The starting design was a 125-residue nanobody that lay across several strands and neighbouring loops of a CBM-cenC domain-containing protein from Sphingobium fuliginis, reaching it with all three complementarity-determining regions (CDRs). All structures and outcomes described here were computed rather than measured, and real binding may differ.

Target sequence: MISLPLVQKGEAQSTESYGYDGHGRLISKTVDGPQNSSTSYIFDKADNRTQVSVTTGQSIILNRSFEFPQVSDFQYQPDASSAQGISFVSGSGVARNGGAWGFPTPWQGSQVAFLQATSSGAGYFDVPITGLTVGATYRVAFATAQRPNYAANAVTVSVAGQVLWNGIPASATQFTPYATNSFVANAATMTLRFSASPSSVDSASAIDAVSVQKL

Starting nanobody sequence: QVQLVESGGGSVQAGGSLRLSCAASGQTSLIFAVGWFRQAPGKEREGVAALYIVFGKTYYADSVKGRFTVSLDNAKNTVYLQMNSLKPEDTALYYCAAVLSGLANPLRPEEYDYWGQGTQVTVSA

This is the structural model for those sequences.
């Protein structure tokens, strides 16, 4: 499967992925962006397309790999409109692979979010979760890394004020993936927060590849 | 609670192939990662291959890279280890293991909470 990112200037961008069977017939198309969709195709023995199935709204989080906005190096507090609804506050923002922050290779894509604390305060960012089924149980998965050569900063992950995970990323040389404690949705839209811990020492951690899994 | 049962072990001549199965039951939707481990007599248990189910990402020990492949059948809640080009050095008791939270090293046995009983693989010269 080959994915060609459709990176354009502006706020709404999507990535299309295509899957093929052993005969080269298109059997799936997935669009990951502002409105996610997945299309499946089934064929009979004469190669006629007999079924097309479309599933929409499967993604509950936009910009989950922090590819928006595209930055030349890093940017503190990009506007929520440019970050597809993610609200960055204080010492938080996006950083590119290979830039001045020196984070390890991203888990996914070419950019990561960062959380920094200094004597001036601790950053956090809020990610809208949409499309939740009230009463259903979910958990969050994400990857995280320490900033090399700086003090480590503990990350707190919470939904609607409920702390689901707290820890120091395990490594400054690679992203390490984690799953949080679960939560029960009490609304169709809830806020997922990633927070740095307060610290007077310049310290930072990176976040990438955020997803919400229905259990 | 997650329960794991391995199967598919047996005896094969060098150069042969085997496919091991790790069938999961219980709260399987909670599984974050599955690892395959092996222990030869007189040696410590070592990581062979792992799959982060949530991310679809695989890892392999250098000694098996290119010969072993881990895969998932979601419909059967089963993780497979396809072992090709087997060598006598691959002889061991093979285990699958699972963890419900994150892990730093997917090939490190201490990171895993749930274990199967093991299935024997014997490779003759």
């Amino acid at each position: 499967m080959i994915s060609l990112p459709l990176v354009q200037k502006g706020e709404a961008q999507s990535t299309e992925s295509y899957g093929y069977d052993g005969h080269g017939r298109l059997i799936s198309k997935t669009v990951d962006g502002p409105q996610n969709s997945s299309t499946s195709y089934i064929f009979d023995k004469a190669d006629n397309r007999t079924q097309v199935s479309v599933t929409t709204g499967q993604s509950i989080i936009l910009n989950r790999s922090f590819e928006f906005p595209q930055v030349s190096d890093f940017q503190y507090q990009p506007d929520a409109s440019s970050a597809q609804g993610i609200s960055f506050v204080s010492g938080s923002g996006v950083a590119r692979n290979g830039g001045a922050w020196g984070f390890p290779t991203p888990w996914q894509g070419s950019q990561v979010a960062f959380l920094q604390a200094t004597s001036s305060g601790a950053g956090y960012f809020d990610v809208p979760i949409t499309g939740l089924t009230v009463g259903a149980t979910y958990r969050v998965a994400f990857a995280t890394a320490q900033r090399p050569n700086y003090a480590a900063n503990a990350v707190t992950v919470s939904v609607a004020g409920q702390v689901l995970w707290n820890g120091i990323p395990a490594s400054a040389t690679q992203f390490t993936p984690y799953a949080t404690n679960s939560f029960v949705a009490n609304a169709a839209t809830m806020t997922l927060r990633f927070s740095a811990s307060p610290s007077s020492v310049d310290s930072a951690s990176a976040i990438d590849a955020v997803s919400v899994q229905k259990l | 609670q997650v329960q794991l049962v391995e199967s598919g072990g047996g005896s094969v001549q060098a150069g042969g192939s085997l496919r091991l199965s790790c069938a999961a039951s219980g709260q399987t939707s909670l599984i974050f990662a599955v690892g395959w481990f092996r222990q030869a007599p007189g040696k410590e248990r070592e990581g062979v291959a792992a799959l982060y189910i949530v991310f679809g990402k695989t890892y392999y020990a250098d000694s098996v890279k290119g010969r072993f492949t881990v895969s998932l059948d979601n419909a059967k809640n089963t993780v497979y280890l396809q072992m090709n080009s087997l060598k006598p050095e691959d002889t061991a008791l093979y285990y699958c293991a699972a963890v419900l939270s994150g892990l730093a090293n997917p090939l490190r046995p201490e990171e895993y909470d749930y274990w199967g009983q093991g299935t024997q693989v014997t490779v003759s010269a």

Residues were numbered sequentially along each chain, not by an antibody scheme. In CDR1, the backbones of S29 and L30 formed hydrogen bonds to target Q213 and R139, respectively, while L30 rested on target L215 and F32 covered target P177, Y178 and A179. In CDR2, Y52, F55 and K57 gathered around target W107, and CDR3 reached target R139 through the backbone of L100. Each variant was made from the best design so far and compared with it.

The first variant carried I31→R in CDR1, where the isoleucine only grazed target R139. It ranked worse than the starting design. No reliable pose emerged, but a positive charge brought near the target arginine may have been unfavourable.

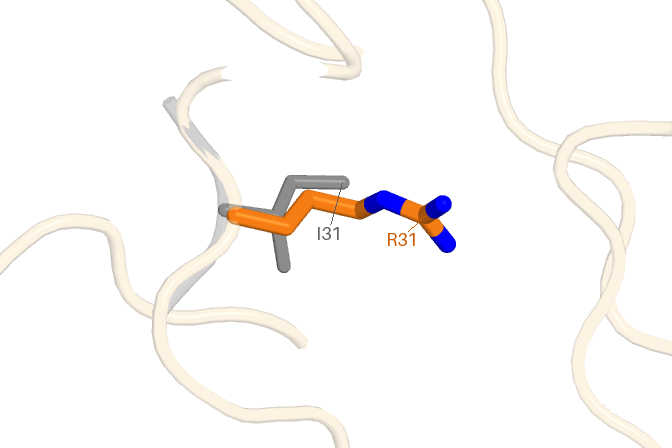
I31→R laid onto the earlier pose, with the old side chain gray and the new one orange; target residues, blue in other close-ups, were too distant to be drawn. Each close-up shows one of several predicted models, with close polar atoms joined by dashes; a bond that most other predictions lack is treated as absent in the text.

In CDR3, L100→I replaced the leucine whose backbone bonded to target R139. Predicted binding was essentially unchanged, and leucine was retained. Isoleucine made the same hydrogen bond, probably because a main-chain contact depended little on where the side chain branched.

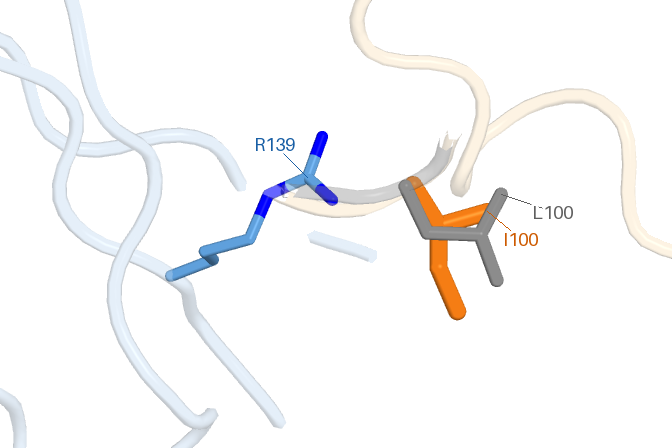
The L100→I swap beside target R139.

The swap F32→V exchanged the CDR1 ring lying over target P177, Y178 and A179 for a small, branched side chain. It was predicted to weaken binding greatly, and the nanobody could not be placed with confidence. Valine, although hydrophobic, probably lacked the reach and flat face needed to cover this proline and tyrosine surface.

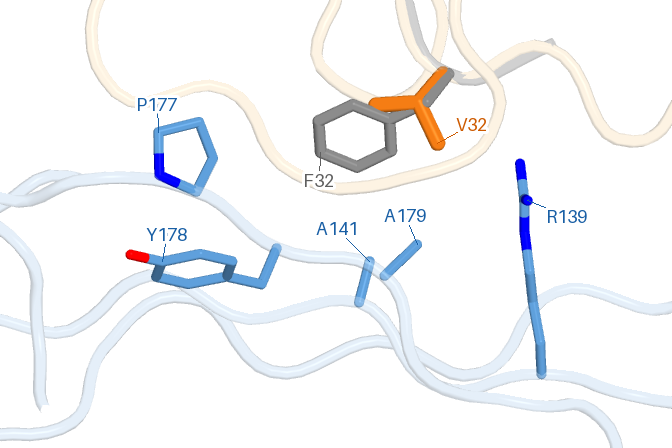
F32→V laid onto the earlier pose, with target R139, A141, P177, Y178 and A179.

Binder G102, in CDR3, made only glancing contact with the same stretch, target P177 to A179. The variant G102→N ranked worse. Its pose was uncertain, but the space beside these residues may have been too tight to accommodate an asparagine amide comfortably.

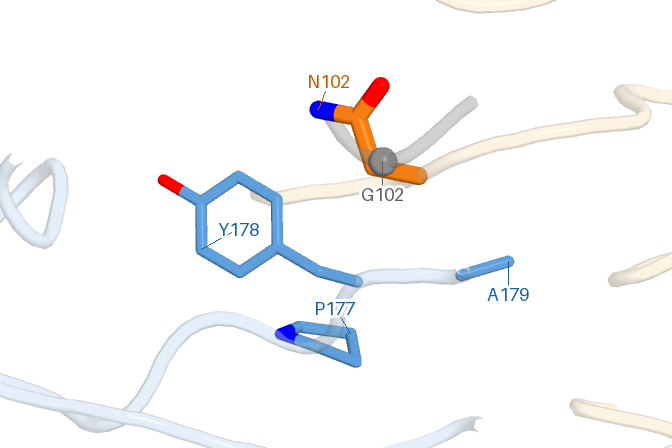
G102→N next to target P177, Y178 and A179.

With G102→L, the glycine skimming target P177 to A179 gave way to a bulky hydrocarbon. This swap was predicted to destabilize the complex severely and yielded no dependable pose. Since both a polar and a nonpolar residue of similar size had fared poorly, crowding seemed a likelier cause than polarity.

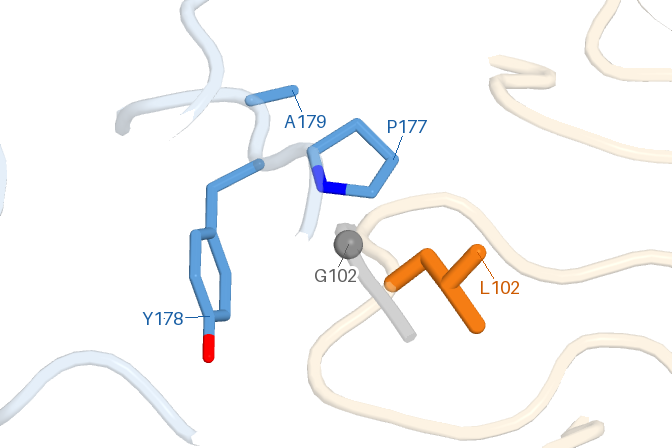
G102→L superimposed on the earlier pose, with target P177, Y178 and A179.

In CDR1, L30→S put a small hydroxyl side chain in place of the leucine that leaned on target L215 and bonded through its backbone to target R139. The change was predicted to impair binding. The new contacts could not be established, although serine would be expected to lose much of the hydrophobic contact between the leucines.

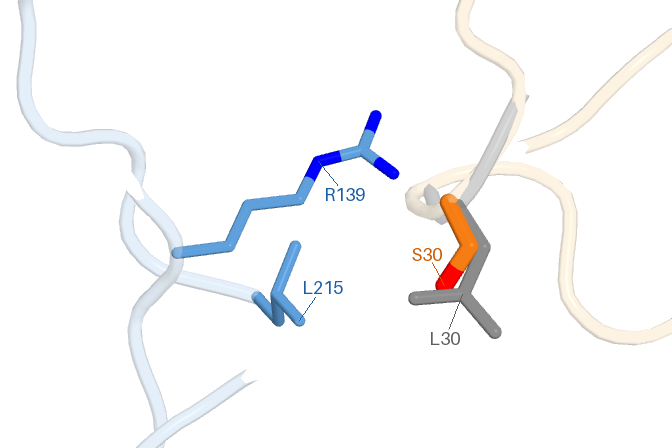
L30→S laid onto the earlier pose, with target R139 and L215.

The same leucine, still set against target L215 and R139, was exchanged for an amide in L30→N. This variant ranked far worse, again without a trustworthy pose. Both polar replacements retained the backbone atoms needed for the hydrogen bond, which suggested that the nonpolar side chain mattered, perhaps also by holding the loop in position.

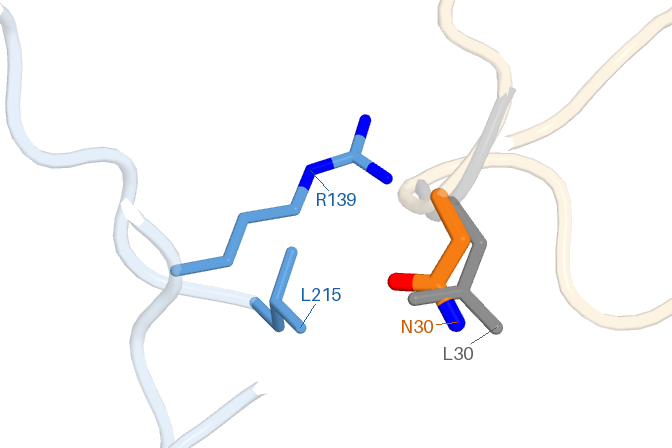
L30→N superimposed on the earlier pose, beside target R139 and L215.

The swap S101→Y introduced an aromatic ring into CDR3, where serine had only brushed target A179. It was predicted to improve binding and was carried forward. The nanobody shifted on the target, the backbone of Y101 formed a hydrogen bond with that of A179, and binder S29 came to rest against target L215. Because the new bond joined main-chain atoms, tyrosine probably helped by changing how the loop sat.

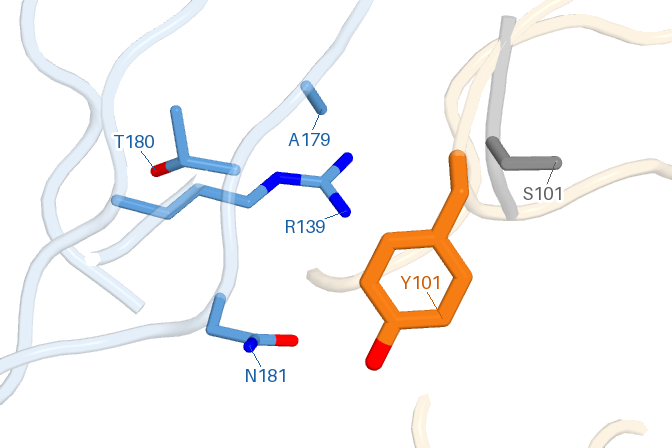
S101→Y with the old binder laid onto the new pose, showing target R139, A179, T180 and N181.

On the design containing Y101, V54→L lengthened a CDR2 residue that lay at the edge of contact with target R139, A141, S211 and Q213. The variant ranked worse, so valine stayed. Leucine did settle against Q213, and the contacts alone did not explain the loss; a longer side chain may have fitted awkwardly against the strands.

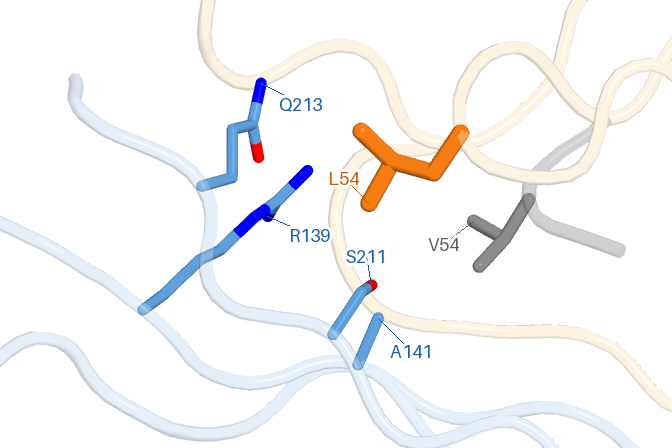
V54→L among target R139, A141, S211 and Q213.

Another CDR2 swap, Y59→S, removed a ring that made marginal contact with target W107. The ranking hardly moved, and the swap was not kept. Serine had no consistent target partner, while binder T69 gained a contact with target D21. The tyrosine apparently contributed little, unless that new contact offset its removal.

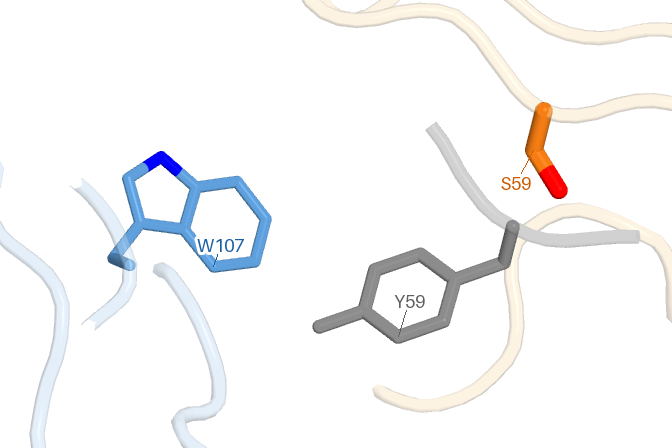
The Y59→S swap near target W107.

The swap F55→Y added a hydroxyl to the CDR2 ring then nestled among target W107, F142, P177 and A209. Binding was predicted to strengthen, and this variant became the best design so far. Tyrosine remained against W107, P177 and A209 and formed hydrogen bonds to the backbones of F142 and A209. The gain plausibly came from satisfying polar main-chain groups within an otherwise hydrophobic site while preserving the fit of the ring.

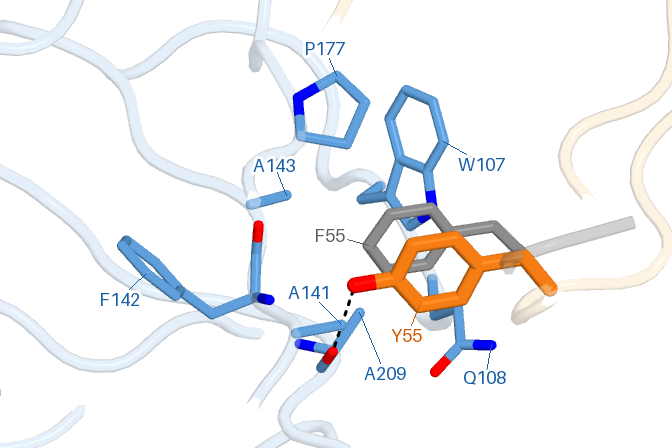
F55→Y surrounded by target W107, Q108, A141, F142, A143, P177 and A209.

With Y55 and Y101 in place, G102→S altered the CDR3 glycine, which now lightly touched target P177 and Y178. The swap was predicted to stabilize the complex and was retained. Serine formed a hydrogen bond to the backbone of P177 and lay against Y178. It was probably small enough to fit where asparagine and leucine had not, although those had been tried before the pose shifted.

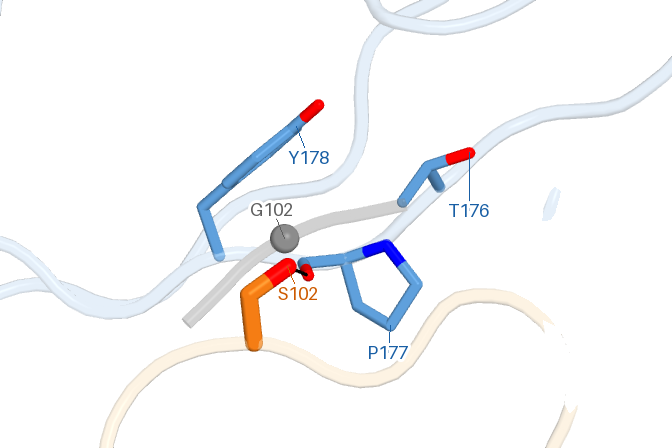
G102→S alongside target T176, P177 and Y178.

In the design carrying Y55, Y101 and S102, Y55→Q replaced the tyrosine that contacted target W107 and A209 and bonded to the target backbone at F142 and A209. The variant ranked far worse and had no well-defined pose. Glutamine can form hydrogen bonds, but its flexible chain presumably could not replace a ring beside the tryptophan.

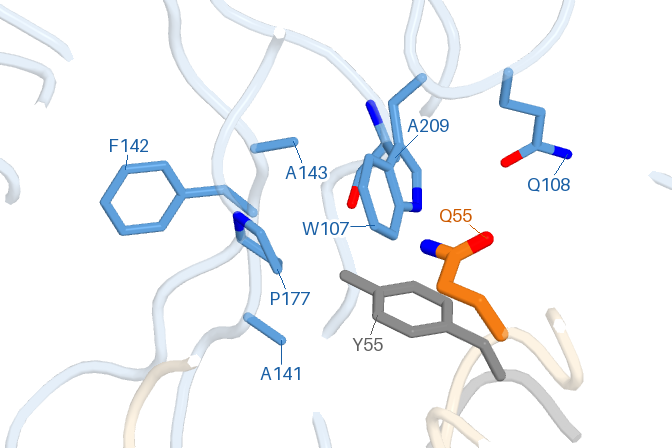
Y55→Q with target W107, Q108, A141, F142, A143, P177 and A209.

A shorter amide took the place of that tyrosine, between target W107, F142 and A209, in Y55→N. This was predicted to impair binding severely. The resulting arrangement was uncertain, but asparagine probably both lost the aromatic contact and fell short of the backbone groups that the hydroxyl had reached.

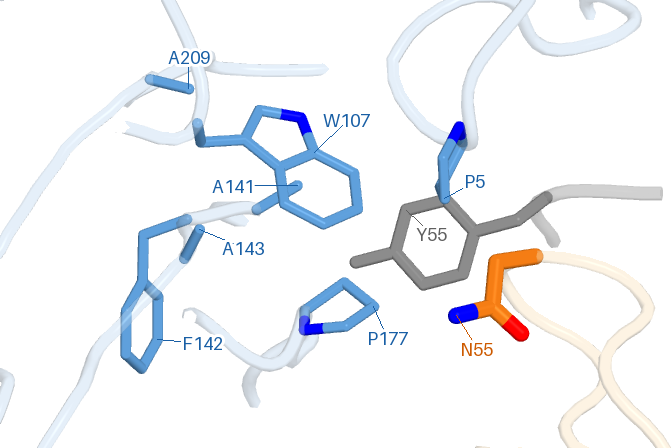
Y55→N with target P5, W107, A141, F142, A143, P177 and A209.

In CDR3, A104→Q extended a residue whose backbone by then formed a hydrogen bond to target Q174. The variant ranked about level with the best design so far, and alanine was kept. Glutamine preserved the bond and also met target T176, which suggested that there was room for a longer side chain but little to gain from this one.

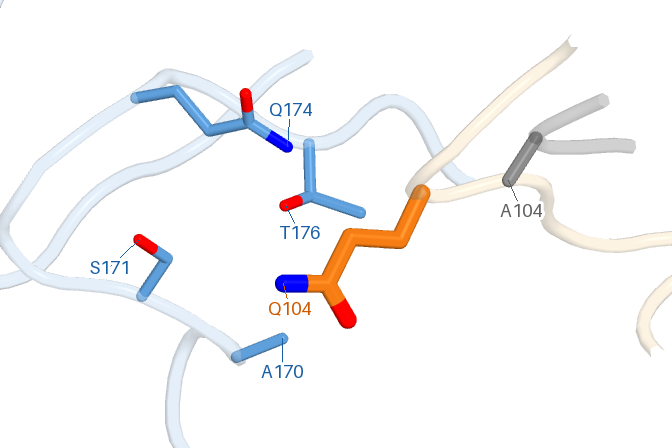
A104→Q near target A170, S171, Q174 and T176.

Binder V54, by this stage resting on target A141, was given a long, charged side chain in V54→R. The swap was predicted to destabilize the complex greatly, leaving no reliable pose. Together with the leucine result, this pointed to limited space, possibly compounded by repulsion from nearby target R139.

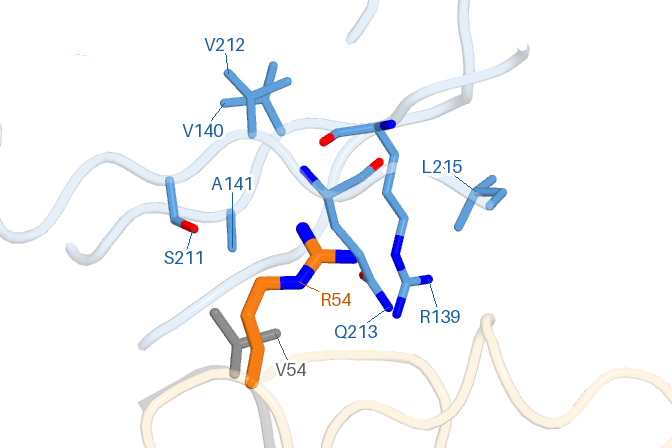
V54→R laid onto the earlier pose, with target R139, V140, A141, S211, V212, Q213 and L215.

The swap Y55→K put a flexible amine where the CDR2 tyrosine lay against target W107 and A209 and bonded to the main chain of F142 and A209. Binding was predicted to weaken sharply, and the new contacts could not be assigned with confidence. Lysine can interact favourably with tryptophan, but as with glutamine and asparagine, the missing ring was the likeliest explanation.

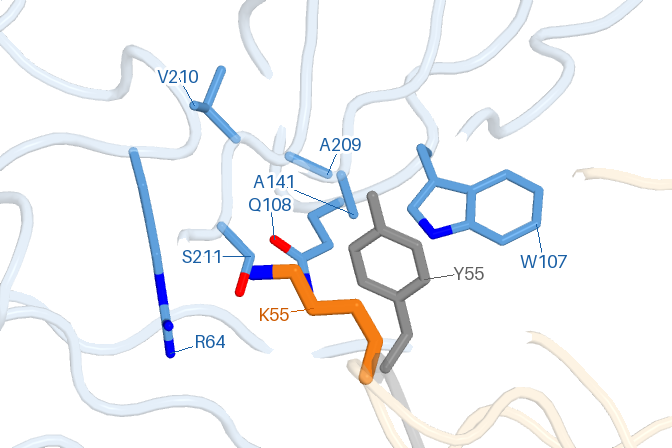
Y55→K with target R64, W107, Q108, A141, A209, V210 and S211.

The best design overall combined F55→Y, S101→Y and G102→S. It ranked far better than the starting design, and its interface was predicted with confidence.

Final nanobody sequence: QVQLVESGGGSVQAGGSLRLSCAASGQTSLIFAVGWFRQAPGKEREGVAALYIVYGKTYYADSVKGRFTVSLDNAKNTVYLQMNSLKPEDTALYYCAAVLYSLANPLRPEEYDYWGQGTQVTVSA

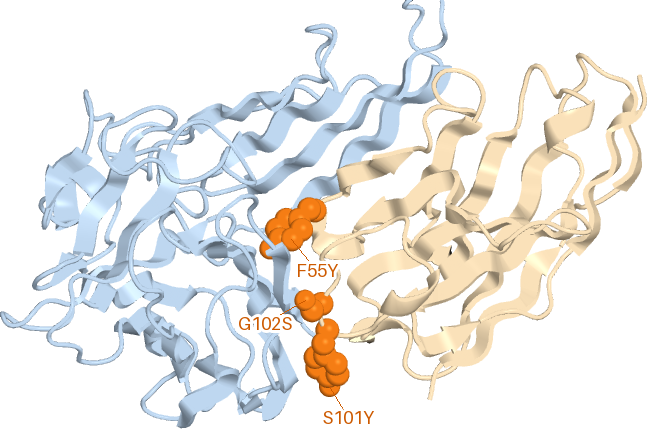
The whole final complex, with the target pale blue, the binder pale orange and the side chains that differ from the start as orange spheres.

Taken together, the predictions favoured a binder that covered the target's nonpolar patches while forming hydrogen bonds to its exposed backbone. Binder position 55 called for an aromatic ring beside target W107, preferably tyrosine, whose hydroxyl could reach the main chain of F142 and A209. In CDR1, the preferred residues were phenylalanine at 32, over target P177 to A179, and hydrophobic leucine at 30, against target L215. In CDR3, tyrosine at 101 accompanied backbone pairing with target A179, and a small serine at 102 reached the backbone of target P177. Binder positions 59, 100 and 104 each tolerated the swap tried there without benefit. The predictions argued against losing the rings at binder positions 32 and 55, making 30 polar, placing side chains larger than valine at 54 or serine at 102, and introducing arginine at 31 or 54, close to target R139.